# Reshaping a nanobody's interface with a DsrE family protein

The target is a DsrE family protein from Salinimonas.

Target sequence: MARILVRFTQSPYQGSKAIDGVDFAMAATNYGHQVSALFEGNAVWMWQDDQHPPEGVKNLRKKLNALALFEVEPCYISRSAMSRLQVDIQSDQCVVIDSPGIVALLKQADHVVTF

Starting nanobody, numbered sequentially rather than by an antibody scheme: QVQLQESGGGLVQAGGSLRLSCAASGNTFFIVETGWYRQAPGKERELVASIRRTNRTTYADSVKGRFTISRDNAKNTVYLQMNSLKPEDTAVYYCAAAVAEDDEDNDYKYVVFDYWGQGTQVTVSS

This is the structural model for those sequences.
């Protein structure tokens, strides 16, 4: 059993990295690892409600609901990123975390995988 | 769809052991929790043990310390090791799975133990 931190940095719908990160996190739990997620930079937009995906692309905010079901937890969201981008996330699925907390997460993880 | 097949039931003397197996097939990636339930004649079905995909386990108080649930992801199989069996453990044991189902909008939803096996009889004689 390893502690895996999946770190999201890219805007939703800008290529496939956000989707790939969610799929990776879900798959990693199937091997008994402790998997958590960190959303920083433009990835904080992934948690915004009422998204308008590009035509033919499934809603990424809804895909994030799978994280809790697959026991990817906690899901951390950067306070400084939310402030800078003026994004107000009101999901009880997220733990707001400051910069010292992020440093602690990075130090405690056995593996950090960035998307 | 998920299909579940139990095996390993039978007759055993009190104090003995049995190992039940639950083999899953179909869309097994979406299983988020697998559990063993039992039902004795005239009684309500009760949870015995469950295991989540992260290997977190839950046990009924009546079986703690005697039963162990485990899974083998490579075989898509969940096991219930039953030790120190008592006559009151006599029941039909059912394997059940809870899944996360994706709807057409990619909105994953938890489907509470909606898939069940046929059951396997465990009889513990004194």
């Amino acid at each position: 059993m390893a502690r895996i931190l999946v770190r999201f940095t890219q805007s939703p719908y800008q290529g496939s990295k956000a989707i790939d990160g969610v799929d990776f996190a879900m798959a990693a739990t199937n091997y008994g690892h402790q998997v958590s997620a960190l959303f920083e930079g433009n990835a904080v937009w992934m948690w915004q409600d009422d998204q308008h995906p590009p035509e033919g692309v499934k809603n990424l905010r809804k895909k994030l609901n799978a994280l809790a079901l697959f026991e990817v937890e906690p899901c951390y969201i950067s306070r400084s990123a939310m402030s800078r981008l003026q994004v107000d996330i009101q999901s009880d699925q997220c733990v707001v975390i400051d910069s010292p907390g992020i440093v602690a997460l990075l130090k405690q993880a056995d593996h950090v995988v960035t998307f | 769809q998920v299909q579940l097949q139990e095996s390993g039931g039978g007759l055993v003397q009190a104090g003995g052991s049995l190992r039940l197996s639950c083999a899953a097939s179909g869309n097994t990636f979406f299983i988020v929790e697998t559990g063993w339930y039992r039902q004795a004649p005239g009684k309500e079905r009760e949870l015995v043990a469950s295991i989540r995909r992260t290997n977190r386990t839950t046990y009924a108080d009546s079986v703690k310390g005697r039963f162990t649930i485990s899974r083998d992801n490579a075989k898509n199989t969940v096991y219930l090791q039953m030790n120190s069996l008592k006559p009151e453990d006599t029941a039909v044991y059912y394997c059940a799975a809870a899944v996360a189902e994706d709807d057409e909008d990619n909105d994953y939803k938890y489907v509470v133990f909606d898939y069940w096996g046929q059951g396997t009889q465990v009889t513990v004689s004194s």

None of these binders has been made or tested, so every structure and binding effect is a prediction.

## 1. V32F and R53M

This variant is predicted to bind far more weakly than the starting design. Originally, V32 in CDR1 rests against target F70, while R53 in CDR2 hydrogen-bonds to target T29 and lies against target N30 and F70. Methionine lacks arginine's hydrogen-bond donors and phenylalanine needs more room than valine. Either could matter, but the variant cannot be placed reliably on the target.

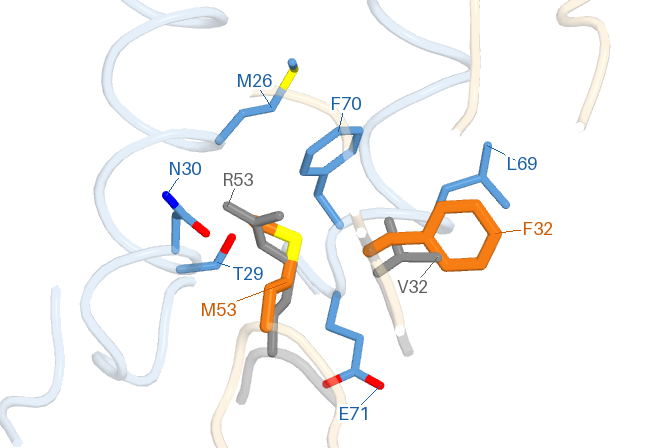
R53M and V32F near target T29, N30 and F70, with old side chains in gray, new ones in orange and target residues in blue. Only one of the repeated predictions is pictured each time, with dashes for its possible hydrogen bonds; the description keeps to bonds found in a majority of the models.

## 2. R53S and D107E

The result is a large predicted loss, again without a trustworthy pose. Serine is probably too short to reproduce the contacts of R53 with target T29, N30 and F70. However, D107 in CDR3 also has contacts at stake, touching target K62 and hydrogen-bonding to target N65, so the blame cannot be assigned.

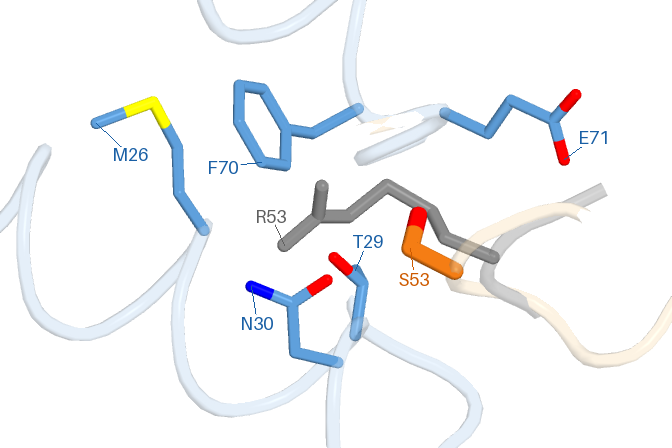
R53S beside target M26, T29, N30, F70 and E71.

## 3. F29Y and R53H

This pair is expected to make a much weaker binder. F29 in CDR1 sits on a hydrophobic patch formed by target M26, A27 and F70, where tyrosine's hydroxyl may be unwelcome. Histidine, meanwhile, lacks the reach of R53 toward target T29. No dependable complex emerges to test either idea, and the starting design remains the incumbent.

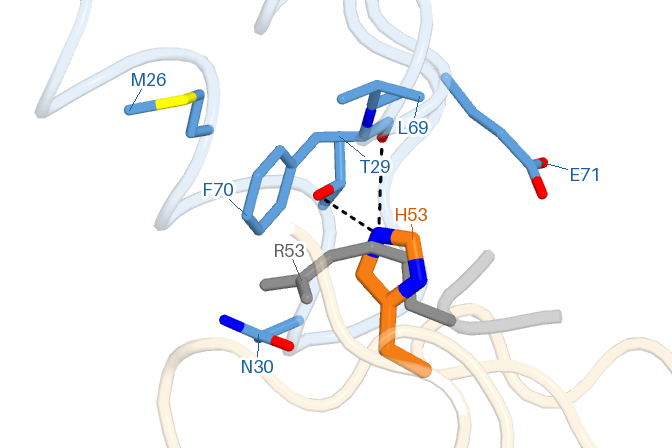
R53H with target T29, N30 and F70 among its neighbors.

## 4. Y110L and V111K

These CDR3 substitutions bring a predicted gain, and the variant becomes the incumbent. Y110 lay against target L69, which the smaller leucine only grazes. Neither valine nor lysine at 111 holds a lasting contact.

Elsewhere, binder F30 settles against target F70, and binder D105 gains a hydrogen bond to the backbone of target N59. Binder D107 loosens from target K62 and N65, and binder Y108 from target M26. The benefit may come from this resettling, since neither new side chain adds a contact.

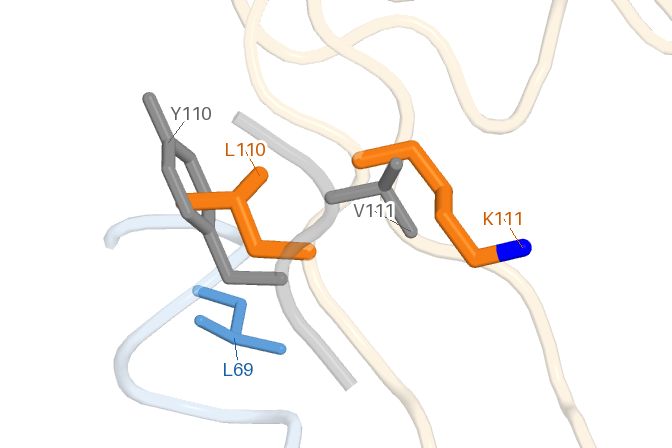
Y110L and V111K with target L69.

## 5. D103G and D107E

The variant is predicted to bind more tightly, so both substitutions are carried forward. The contacts do not explain why: position 103 has no steady partner before or after, and both acids at 107 merely brush target K62. Glycine might let CDR3 bend more comfortably, but its effect is not separated from that of the longer glutamate.

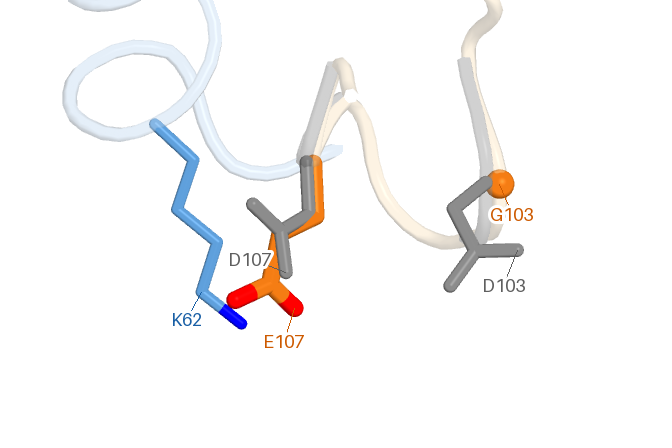
D107E and D103G with target K62.

## 6. F30Y and Y108R

A large predicted loss follows. Y108 in CDR3 lay across target A66 and F70, whereas arginine finds no stable partner. In CDR1, F30 pressed against target F70, which tyrosine only skims. Both changes thin the cover over a hydrophobic surface that probably suits a ring better than a charge.

Binder D105 and N106 also lose their hydrogen bonds to the backbone of target N59. Binder D102 gains a salt bridge to target K63 but comes close to the like charge of target D23.

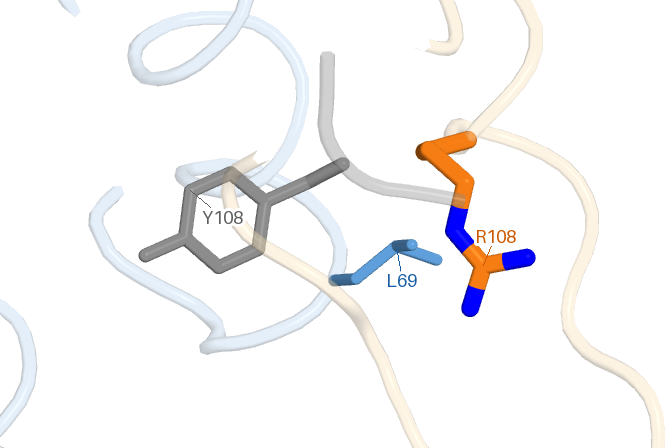
Y108R near target L69, with the old binder laid onto the new pose.

## 7. F30G, N55Y and K109E

This variant is expected to be a stronger binder and takes over as the incumbent. N55 in CDR2 hardly reached target G32, but tyrosine lies against both target Y31 and G32, plausibly because a glycine leaves backbone open to a flat ring.

Binder G30 gives up most of the contact with target F70, and binder V32 also withdraws from that ring as binder F29 moves onto it. Position 109 has no regular partner with either charge. The tyrosine is an appealing explanation, though it is not tested alone.

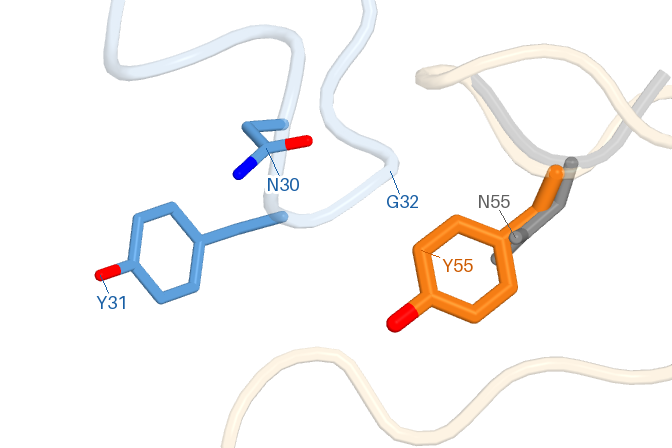
N55Y beside target N30, Y31 and G32.

## 8. G103D and K111V

With these starting residues restored, the nanobody is predicted to bind far more weakly. D103 makes only glancing contact with target K58, and position 111 still has no steady partner. Binder E107, which in the incumbent now lies along target K62, loses that packing. Such small changes hardly explain the loss, so CDR3 shape or overall charge may be involved.

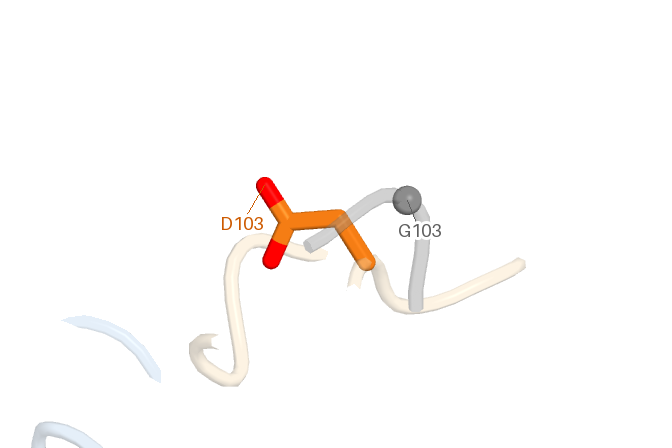
G103D, with no target residue close enough to be drawn.

## 9. F29P and D105V

The predicted loss is large. Proline keeps just a trace of contact with target F70, where F29 covered target M26, A27 and F70. Valine can form neither the salt bridge from D105 to target K62 nor its hydrogen bond to the backbone of target N59. Hydrophobic and polar anchors thus go together, and new contacts elsewhere, including a salt bridge from binder R56 to target E73, apparently cannot compensate.

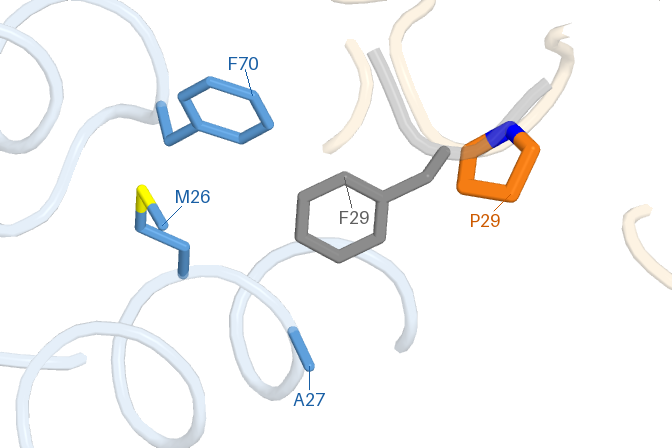
F29P next to target M26, A27 and F70.

## 10. R52I and T54I

Weaker binding is predicted for this CDR2 pair. In the incumbent, R52 forms a salt bridge with target E71 and T54 hydrogen-bonds to the same residue. I52 scarcely reaches it, while I54 fits against target T29 and E71 without a hydrogen bond. The likely cost is a carboxylate given hydrocarbon neighbors in place of polar partners.

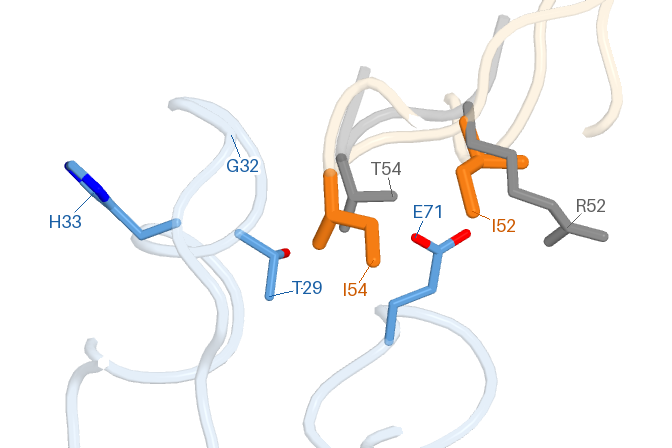
T54I and R52I with target T29, G32, H33 and E71.

## 11. G30F and E107D

Undoing these earlier substitutions gives a predicted loss. Binder F30 and V32 return to target F70, but binder F29 loses its hold there. E107 lay along target K62 and formed a salt bridge with it, whereas the shorter aspartate only just reaches. Glutamate's length, the placement of binder F29, or both may account for the difference.

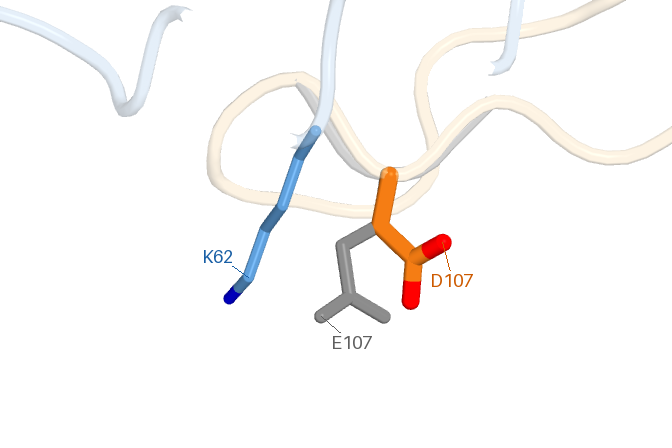
E107D beside target K62.

## 12. Y55I and E107Y

The variant is expected to be a weaker binder. Isoleucine keeps the contact with target G32 but loses target Y31, suggesting that it covers less of this surface than a ring does. Y107 touches target K62 and N65 but has no charge for a salt bridge. Added CDR3 contacts, including a hydrogen bond from the backbone of binder Y108 to target N65, do not seem to make up for this.

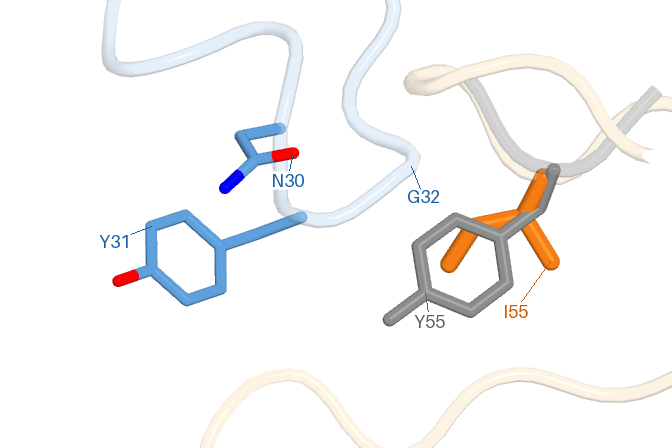
Y55I near target N30, Y31 and G32.

## 13. R53Y, T54H and N106S

Binding is predicted to be far weaker, and no reliable pose is found. In the incumbent, R53 hydrogen-bonds to target T29 and the backbone of target M26, and T54 to target E71. N106 nestles among target K58, K62 and K63 while bonding to the backbone of target N59. Bulky rings and a short serine probably cannot preserve those geometries, though their separate effects are unknown.

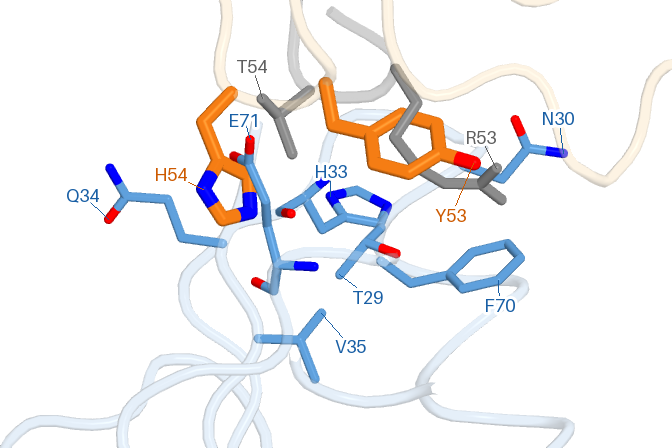
R53Y and T54H near target T29, N30, F70 and E71.

## 14. T54Y, D105K and Y108W

Together these produce a large predicted loss. Y54 touches target G32 and E71 but forfeits threonine's hydrogen bond. K105 loses aspartate's bonds to target N59 and K62 and brings a positive charge near target K58 and K62, where repulsion is likely. Binder R71 also loses a hydrogen bond to target N30. W108 keeps tyrosine's contacts with target M26, A66 and F70, making it the least obvious suspect.

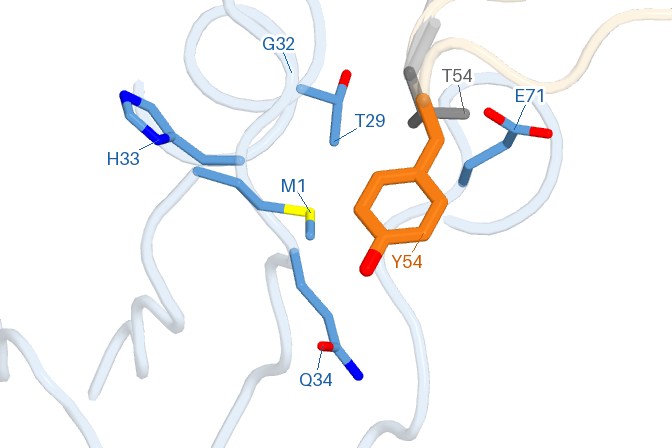
T54Y near target T29, G32, H33 and E71.

## 15. T54V, R56K and Y108F

This variant is predicted to bind more weakly. Valine matches threonine's shape and touches target T29 and E71, but has no hydroxyl to donate a hydrogen bond. K56 keeps its charge yet loses arginine's salt bridge to target E71, perhaps for lack of reach. F108 stays on target A66 and F70 while losing target M26. Each substitution looks conservative, and each removes an interaction.

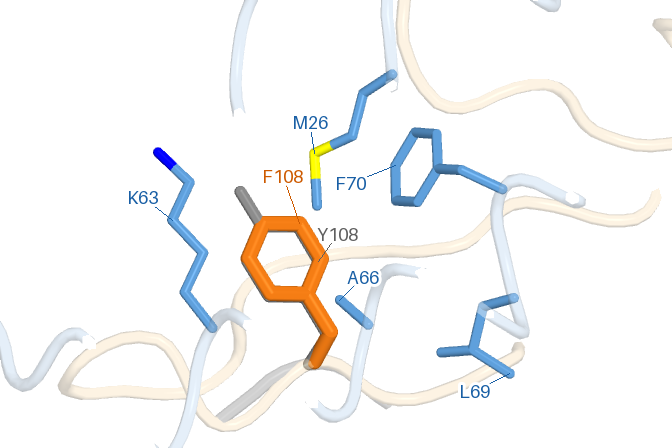
Y108F with target M26, K63, A66, L69 and F70.

## 16. G30E, R53L and D105E

A much weaker binder is expected. Leucine retains contact with target T29 and F70 but loses the hydrogen bonds of R53 to target M26 and T29, along with its contact with target N30. E105 only brushes target K58 and K62, without aspartate's salt bridge or hydrogen bond, which hints that length matters here as well as charge. Binder E30 finds no lasting partner.

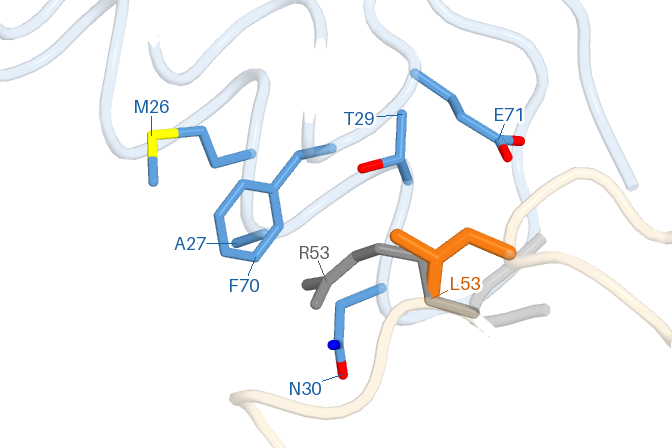
R53L among target M26, T29, N30 and F70.

## 17. V32T, T54M and Y108F

The outcome is a predicted loss. Binder position 32 stays at the fringe of target L69 and E71 with either side chain. M54 reaches target Q34 and still touches target E71, but the hydrogen bond is gone. F108 again misses target M26. The absent hydroxyls at 54 and 108 are plausible causes, as in variant 15, although neither is isolated.

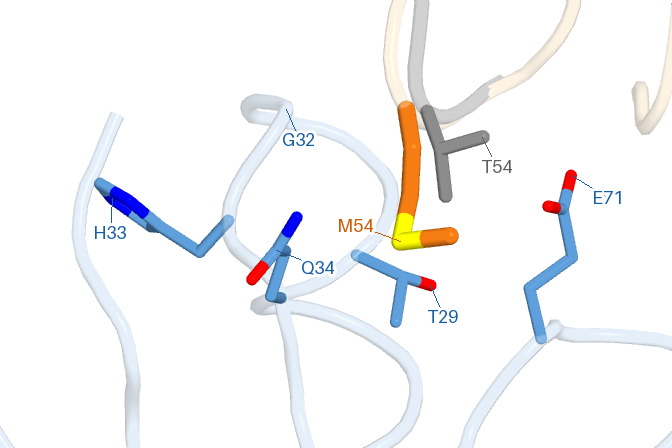
T54M beside target T29, G32, H33, Q34 and E71.

## 18. T54P, Y55F and R56I

These adjacent substitutions are predicted to weaken binding greatly. P54 touches target T29, G32, H33 and E71, yet loses threonine's hydrogen bond and may distort CDR2. I56 drops the salt bridge to target E71, and F55 keeps target G32 while exchanging target Y31 for Q34. Broader contact appears to be a poor trade for the polar bonds.

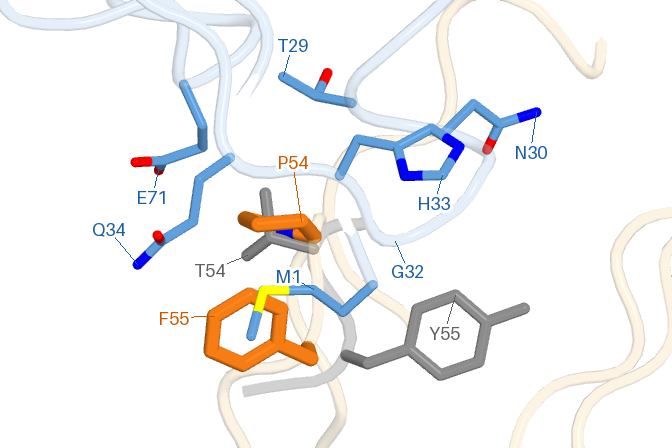
T54P and Y55F near target T29, G32, H33, Q34 and E71.

## What this target wants from a binder

The best design is variant 7, which is predicted to bind far more tightly than the start and has a confidently modelled interface. It carries F30G, N55Y, D103G, D107E, K109E, Y110L and V111K.

Final sequence: QVQLQESGGGLVQAGGSLRLSCAASGNTFGIVETGWYRQAPGKERELVASIRRTYRTTYADSVKGRFTISRDNAKNTVYLQMNSLKPEDTAVYYCAAAVAEDGEDNEYELKVFDYWGQGTQVTVSS

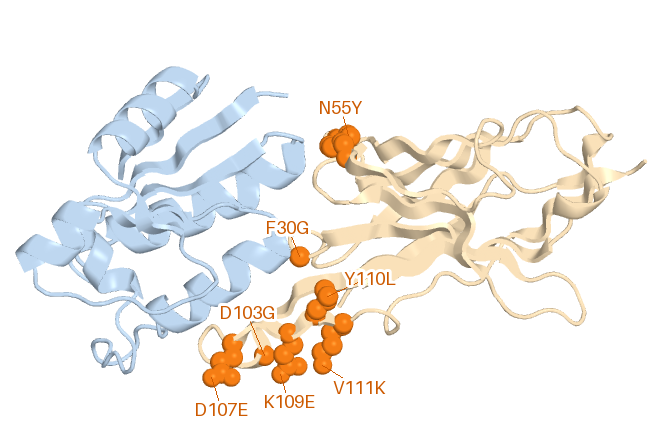
The final complex, with the target in pale blue, the binder in pale orange and side chains that differ from the start as orange spheres.

Every variant combines substitutions, so preferences at single positions are inferences. The predictions favor aromatic cover for the hydrophobic surface around target M26, A66 and F70, supplied by binder F29 and Y108, with the small A100 against target L69 and F70.

In CDR2, they favor arginine at 53, which combines packing with hydrogen bonds to target M26 and T29. Every variant replacing it shows a large predicted loss. Binder R52, T54 and R56 surround target E71 with positive charge and a small hydrogen-bond donor, while Y55 lays a ring on target Y31 and G32. The binder's framework R71 and N73 add hydrogen bonds to target N30.

In CDR3, acids suit the target's lysines: binder D102 pairs with target K58, and the short D105 and longer E107 with target K62. Binder D105 and N106 also bond to the backbone of target N59. Binder G103 and K111 are favored as a pair despite lacking steady contacts.

The predictions argue against replacing binder R53, giving target E71 nonpolar or bulky neighbors in place of its polar partners, removing the binder's rings at 29, 55 or 108, or taking away the acids that face target K62.